# Side-chain swaps in a minibinder against a DUF2203 domain-containing protein

The target is a bacterial DUF2203 domain-containing protein.

Target sequence: METQVKYFTVAEANRTLPLVKRIVRDIINTAYEIRSKSDLLGGHYHGNPDILKMSSQINEYIKELEEIGCLYKDWNFQIGLVDFPALINDKEVYLCWRSDEKEIKFYHELTNGYSDRKPIPPEYL

Starting binder sequence: MSRERRKQGISLTLSFLQVEDRLKKEEPSLSEKEIYEKAKEEAIEEFKDDIPEAREIFDEMRNQ

Predicted starting complex, target first:
């Protein structure tokens, strides 16, 4: 049994955003709690059972995004960035969404990232 | 990256971010590059006994 990459149309990805946005919010909130607790503990705590549990929870949220078919990409845990696999001009790309954006309007090539994203051509909207 | 390796990477990353926050407050004269390198080394050092590949895992997380 093999796993297949799901390719989204722009419409499918936009319909998925309400769920994805909730998961991203949970990631960011949990990361903030970890940073707050680490600061309370004196700024150096690994092995604390609560921090380990919260870190594991973030990993589970990221797995939920992967099960939907998308990728979490904001490893600064600031606002949240999600890539959706898609096809444009028969090439694999990532549709690119930052959590403060109302809808998905940008994409980038697989080897590029947020800073290099381009507007989605109108024929794919 | 495996699930265990990603969990380790999340821990390293959050330690790094907490150290960055502290350095920005305590060492406002440091450049962003200096803060990054100091926070990276401090986070890696904190986890070196528990995460044998801490530097490699940290770099993998930053390159995502």
């Amino acid at each position: 049994m093999e796993t297949q990459v799901k390719y989204f149309t722009v419409a499918e990805a936009n319909r998925t955003l309400p769920l994805v946005k909730r998961i991203v919010r949970d990631i960011i909130n949990t990361a903030y709690e970890i940073r707050s607790k680490s600061d309370l503990l004196g700024g150096h705590y690994h092995g604390n059972p609560d921090i380990l549990k919260m870190s594991s929870q973030i990993n589970e949220y990221i797995k939920e995004l992967e099960e939907i078919g998308c990728l979490y990409k904001d490893w600064n845990f600031q606002i949240g960035l999600v890539d959706f696999p898609a096809l444009i001009n028969d090439k694999e790309v990532y549709l690119c969404w930052r959590s403060d954006e109302k809808e998905i309007k940008f994409y980038h090539e697989l080897t590029n990232g947020y800073s290099d994203r381009k507007p989605i051509p109108p024929e794919y909207l | 990256m495996s699930r265990e390796r990603r969990k380790q990477g999340i821990s390293l990353t959050l330690s790094f971010l907490q150290v960055e926050d502290r350095l920005k407050k305590e060492e406002p004269s440091l450049s962003e590059k200096e803060i990054y390198e100091k926070a990276k080394e401090e986070a890696i050092e904190e986890f070196k006994d528990d995460i044998p590949e801490a530097r490699e895992i940290f770099d993998e997380m930053r390159n995502q």

All structures and binding effects described here are predicted by computation, and none has been measured.

## 1. L17K+Q64K

In the starting design, the first incumbent, binder L17 in helix 1 rests against target R35 and N76, while the terminal Q64 touches target W75. With lysine at both positions, the variant underperforms severely in silico. It has no reliable pose, perhaps because K17 brings positive charge near target R35.

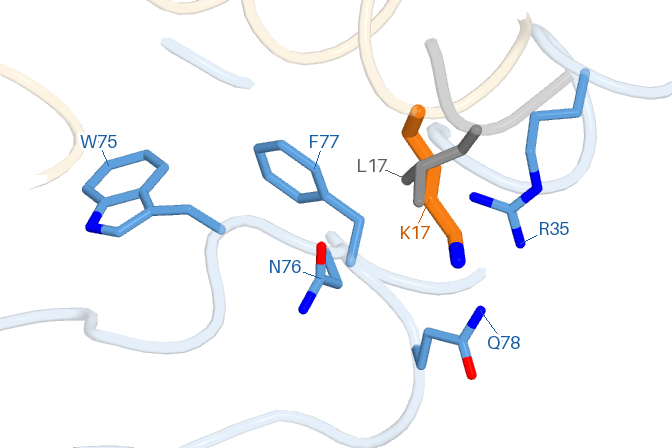
L17K near target R35, N76 and F77, with the old side chain gray, the new one orange and target residues blue. These views use one predicted model apiece and draw its polar contacts as dashes; the discussion ignores those that don't recur across predictions.

## 2. F16L+R62M

Binder F16 has no stable target contact, whereas R62 in helix 3 hydrogen-bonds to target N76 and the backbone of target W75. In silico, the pair greatly underperforms the incumbent. No dependable complex emerges. Methionine cannot donate arginine's side-chain hydrogen bonds, a plausible cause, though F16L may also disturb the fold.

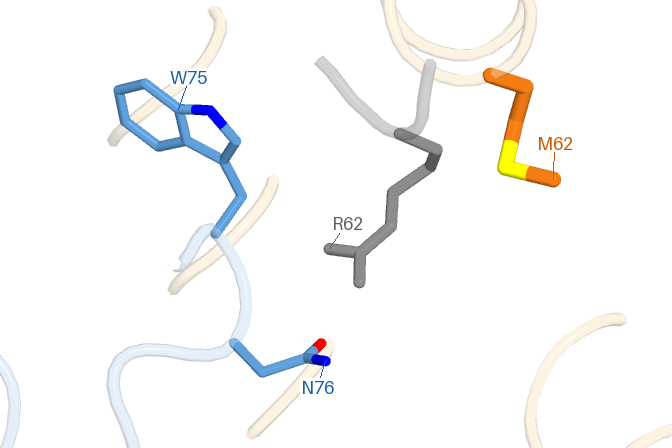
R62M, superimposed on the earlier design's pose, beside target W75 and N76.

## 3. D21Y+E42G

Binder D21 in helix 1 forms a salt bridge with target R35, and E42 in helix 2 has no lasting target partner. This variant underperforms in silico. Y21 lies against target D39, and binder L17 shifts from target R35 to F77. The lost charge pair probably matters, and glycine may also loosen helix 2.

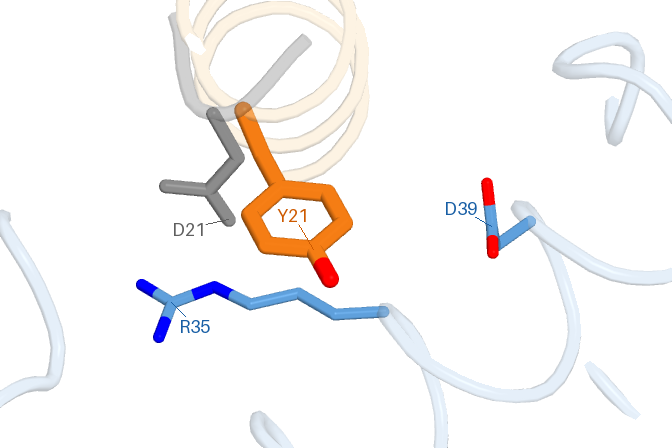
D21Y with target R35 and D39.

## 4. E46K+D50K

Binder E46 and D50, both in helix 2, each touch and hydrogen-bond to target H46. Reversing both charges gives a variant that underperforms by a wide margin in silico. Its placement is uncertain. Lysine side chains cannot accept hydrogen bonds as carboxylates do, which may release the target histidine.

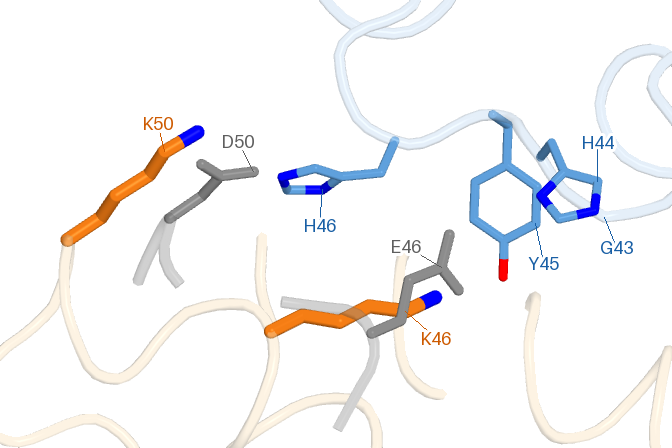
E46K+D50K beside target G43, H44, Y45 and H46.

## 5. L14Q+Q64R

Binder L14 in helix 1 nestles among target A31, I34, R35 and F77, while Q64 meets target W75. The variant underperforms heavily in silico and cannot be placed with confidence. Polar glutamine probably suits this largely nonpolar patch poorly, although its effect is not isolated.

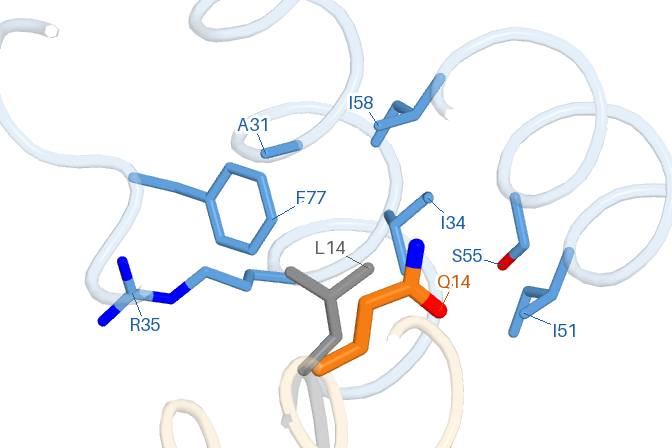
L14Q, overlaid on the earlier design's pose, among target A31, I34, R35 and F77.

## 6. I10V+Q64R

Binder I10 in helix 1 contacts target I58 and N59, and Q64 lies against target W75. Together, these swaps underperform in silico. R64 still touches the tryptophan, but V10 reaches only target N59, and binder E46 loses its hydrogen bond to target H46. Valine may be too short. That a pose survives with Q64R also suggests L14Q is the more disruptive swap in variant 5.

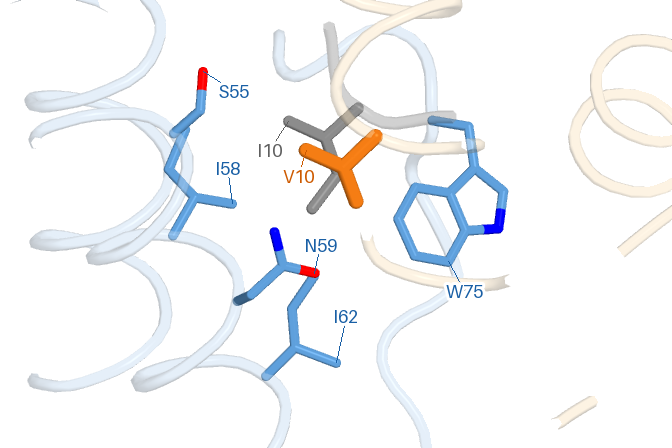
I10V with target I58, N59 and I62.

## 7. F47M+M61F

Binder F47 in helix 2 leans on target H46, and M61 in helix 3 on target W75. Exchanging these residue types makes the design underperform sharply in silico. No trustworthy pose is available to explain why, but both positions stay hydrophobic, so shape may matter at one or both.

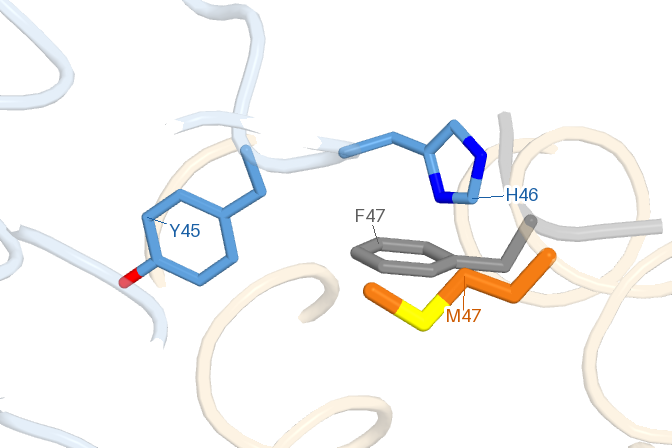
F47M next to target Y45 and H46.

## 8. R6K+K7R

In helix 1, binder R6 hydrogen-bonds to target N59, touches target I62 and forms a salt bridge with target E66. Binder K7 rests on target N59. The variant outperforms the starting design in silico and becomes the incumbent, carrying both swaps forward.

K6 retains the salt bridge and R7 the asparagine contact. Binder R3, previously near the like-charged target K63, now also pairs with target E66. Binder T13 moves from target F77 to W75, and L14 trades target A31 for S55. The slimmer lysine may let helix 1 settle more favorably, though the swaps are not separated here.

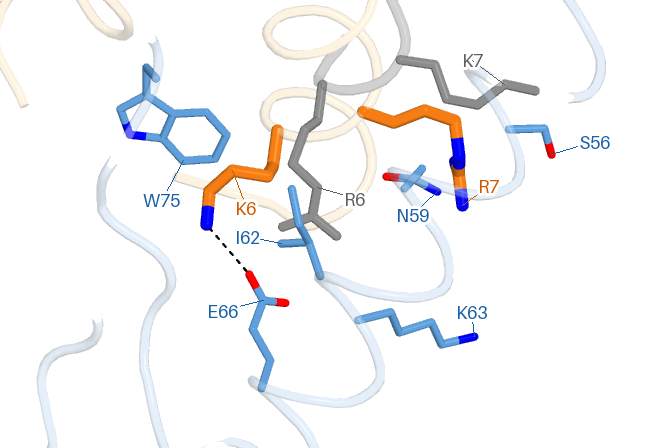
R6K+K7R with target N59, I62, K63 and E66.

## 9. R7W+L17A

In the incumbent, binder R7 touches target N59, and L17 covers target N76 and F77. In silico, this variant underperforms badly, with no well-defined bound arrangement. Tryptophan may crowd the target helix, while alanine is probably too small to replace leucine's packing.

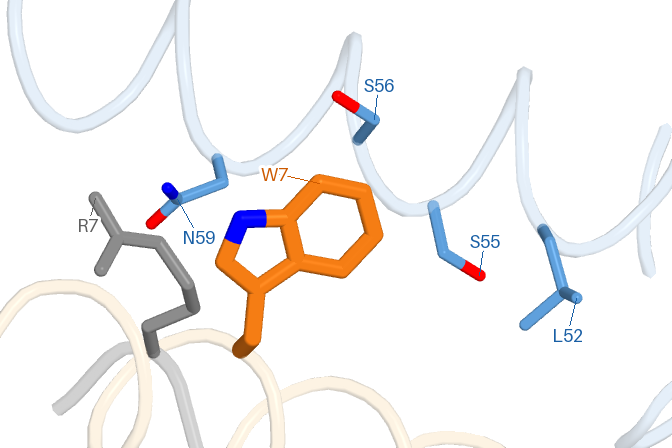
R7W near target L52, S55, S56 and N59.

## 10. R3L+E46R

Binder R3 hydrogen-bonds to target N59, lies along K63 and pairs with E66 on the same target helix. Binder E46 touches target H46. The combination strongly underperforms in silico, and its pose is unresolved. Leucine can make neither polar interaction, and positive charge may be unsuitable at position 46, as variant 4 also suggests.

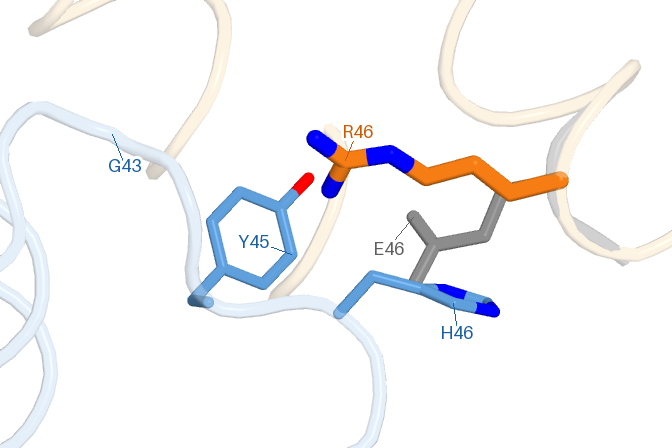
E46R, placed on the earlier design's pose, near target G43, Y45 and H46.

## 11. K6I+E46L

Binder K6 supplies a salt bridge to target E66, and E46 sits against target H46. With both made hydrophobic, the design underperforms in silico. I6 only grazes target N59 and E66, while L46 contacts target Y45 and H46. The added loop contact apparently fails to compensate for removing the charges.

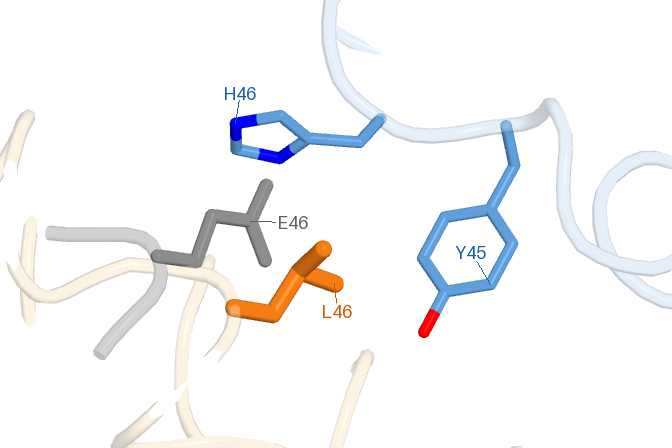
E46L beside target Y45 and H46.

## 12. T13Y+R62S

Binder T13 touches target W75, while R62 hydrogen-bonds to that residue's backbone and to target N76. The variant underperforms the incumbent by a large margin in silico. No convincing pose remains. Tyrosine may crowd the tryptophan, and serine probably cannot reach arginine's partners.

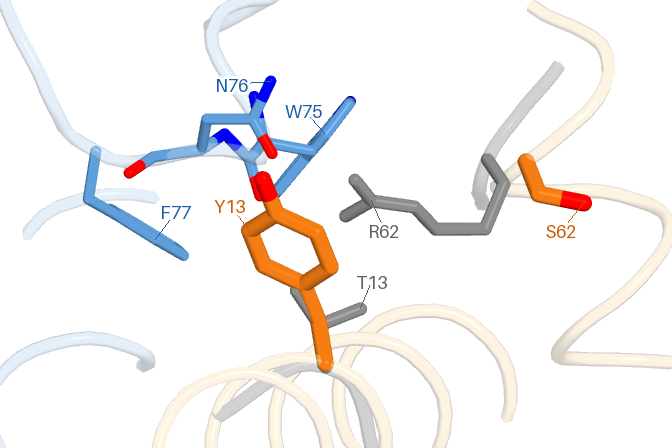
T13Y+R62S, superimposed on the earlier design's pose, with target W75, N76 and F77.

## 13. D21E+R62V

Binder D21 pairs with target R35, and R62 bonds to the target loop at W75 and N76. These swaps underperform severely in silico, leaving the binder's position uncertain. Since glutamate preserves the charge, valine's lack of side-chain hydrogen bonds seems the likelier cause, though the longer acid could also fit poorly.

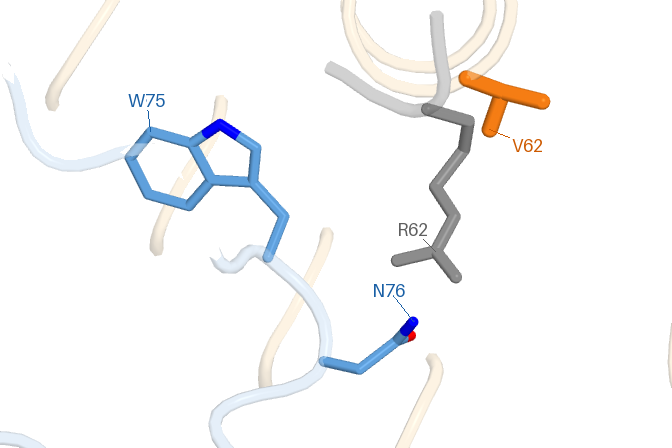
R62V, overlaid on the earlier design's pose, near target W75 and N76.

## 14. R3Q+E46N

Binder R3 engages target N59, K63 and E66, while E46 meets target H46. Substituting neutral amides yields a variant that underperforms in silico. N46 hydrogen-bonds to target Y45 and, through its own backbone, to target H46, but Q3 merely brushes target K63. The loss of arginine's interactions plausibly outweighs the new bonds.

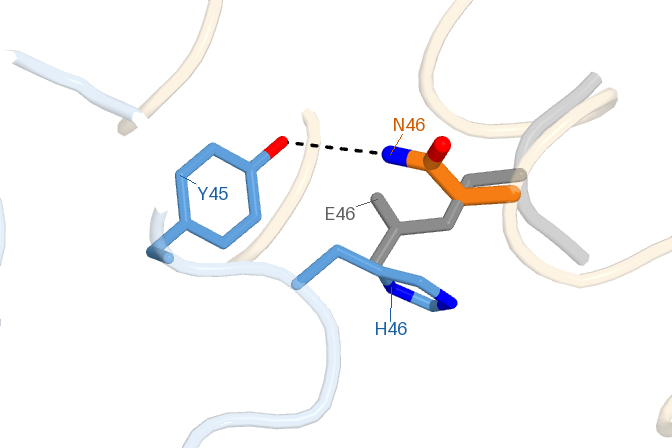
E46N with target Y45 and H46.

## 15. K6R+E46L

Binder K6, paired with target E66, reverts to arginine, and E46, against target H46, becomes leucine. In silico, the result greatly underperforms the incumbent. R6 recovers its original contacts and L46 touches target Y45 and H46, but binder R3 loses its bridge to target E66 and sits near the positive target K63.

Variant 11 differs only in having isoleucine at position 6 and suffers less. Arginine there may therefore cost more by displacing R3 than it gains through its own contacts.

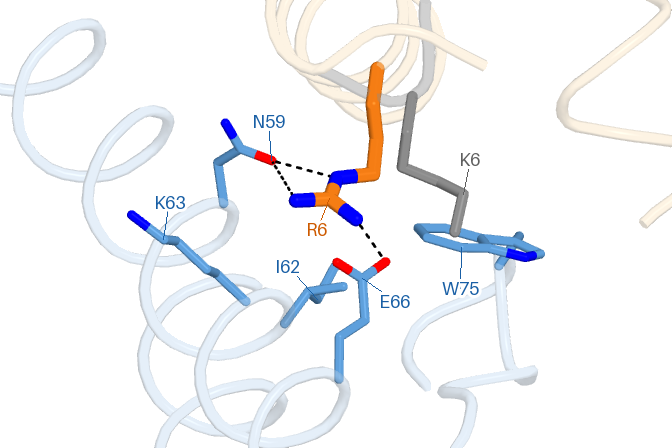
K6R among target N59, I62, K63 and E66.

## 16. I10T+E46G

Binder I10 fits against target N59, I62 and W75, and E46 against target H46. This pair underperforms heavily in silico. T10 hydrogen-bonds to target N59 but gives up both hydrophobic partners, while G46 holds target H46 only through a backbone hydrogen bond. Reduced packing is a likely reason, possibly compounded by glycine's flexibility.

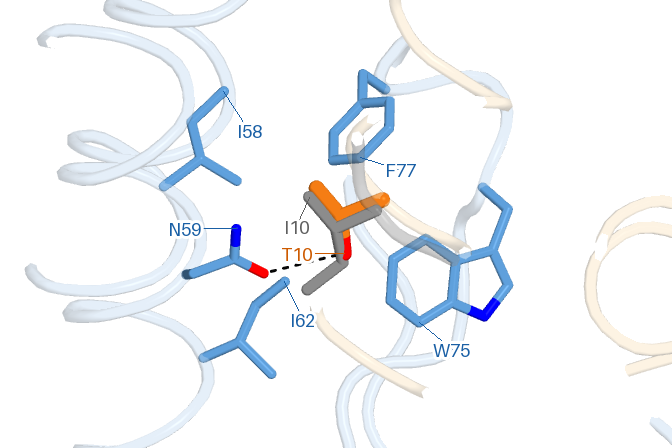
I10T near target N59, I62 and W75.

## 17. R3L+D21T

Toward opposite ends of helix 1, binder R3 and D21 form salt bridges with target E66 and R35, respectively. The variant underperforms sharply in silico and has no reliable placement. Neither new side chain is charged, so the helix presumably loses an anchor at each end.

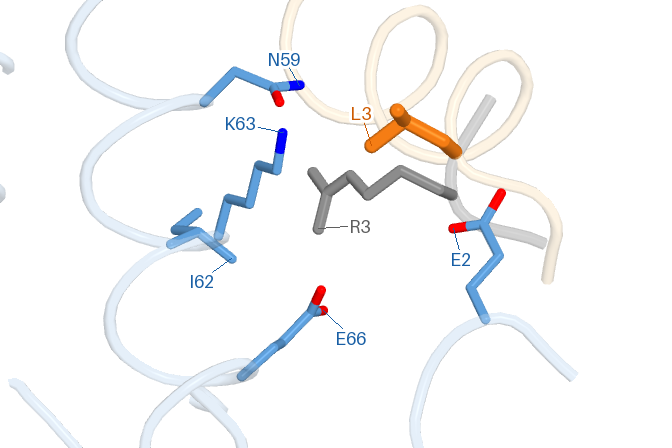
R3L with target N59, I62, K63 and E66.

## 18. R3T+R62Q

Binder R3 bonds to target N59 and E66, and R62 to target W75 and N76. Without these arginines, the design strongly underperforms in silico. The complex is poorly defined. Both replacements can hydrogen-bond, which suggests that reach or charge is also needed at one or both sites.

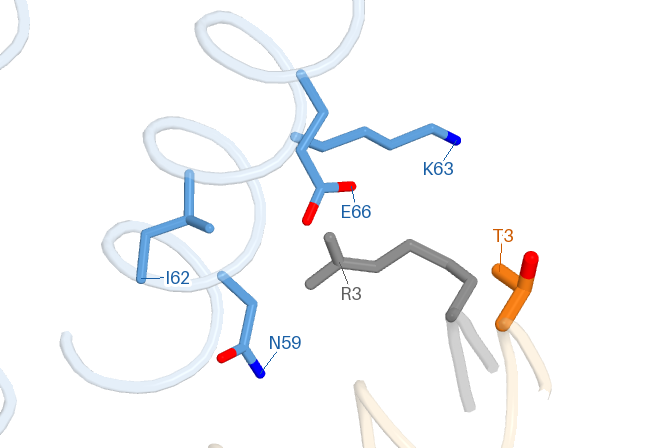
R3T beside target N59, I62, K63 and E66.

## 19. V19A+K25R

In helix 1, binder V19 has no persistent target contact, while K25 forms a salt bridge with target D39. This variant outperforms the incumbent in silico, and both swaps are kept. The backbone of A19 hydrogen-bonds to target Y45, and R25 lies against target D39 while preserving the bridge. Alanine may let the target loop approach, and arginine offers a broader contact surface, but their contributions cannot be separated.

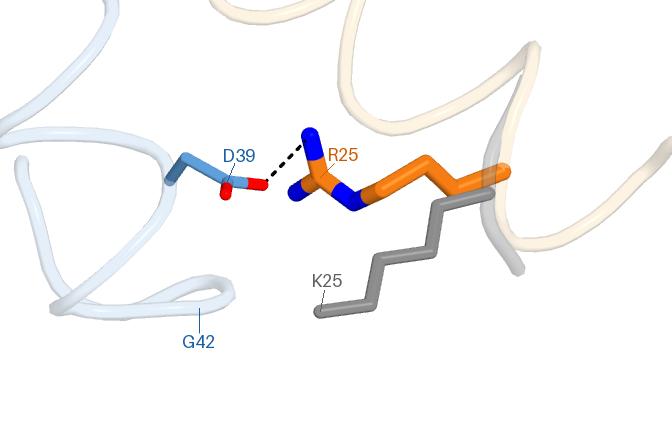
K25R near target D39 and G42.

## The resulting design

The best design overall carries R6K+K7R+V19A+K25R. It far outperforms the starting binder in silico, and its interface is predicted with confidence.

Final binder sequence: MSRERKRQGISLTLSFLQAEDRLKREEPSLSEKEIYEKAKEEAIEEFKDDIPEAREIFDEMRNQ

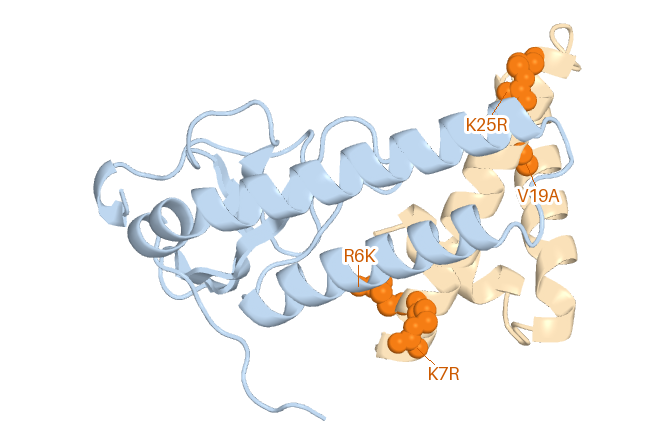
The final complex, with the target pale blue, the binder pale orange and side chains that differ from the start as orange spheres.

## What the predictions favor

Helix 1 carries most of the modelled interface, with a hydrophobic middle between charged ends. The predictions favor full-sized aliphatic residues in that middle: binder I10 against target I62 and W75, L14 against target I34, I58 and F77, and L17 against target N76 and F77. At one end, they favor binder R3 and K6 sharing target E66, with R7 on target N59. At the other, they favor binder D21 opposite target R35, R25 opposite target D39, and a small A19 near target Y45.

The other helices hold target loops. Binder E46 meets target H46, M61 rests on target W75, and the long donor R62 reaches target N76 and the W75 backbone. Every variant that replaces R62 loses a dependable pose.

Because the swaps come in pairs, these individual preferences remain inferences. The predictions argue against smaller or polar residues in the hydrophobic middle, removal of the flanking salt bridges, positive charge facing target H46, and shorter neutral residues at binder position 62. They favor conservative swaps around the central patch that keep each charge and leave neighboring side chains room to reach their partners.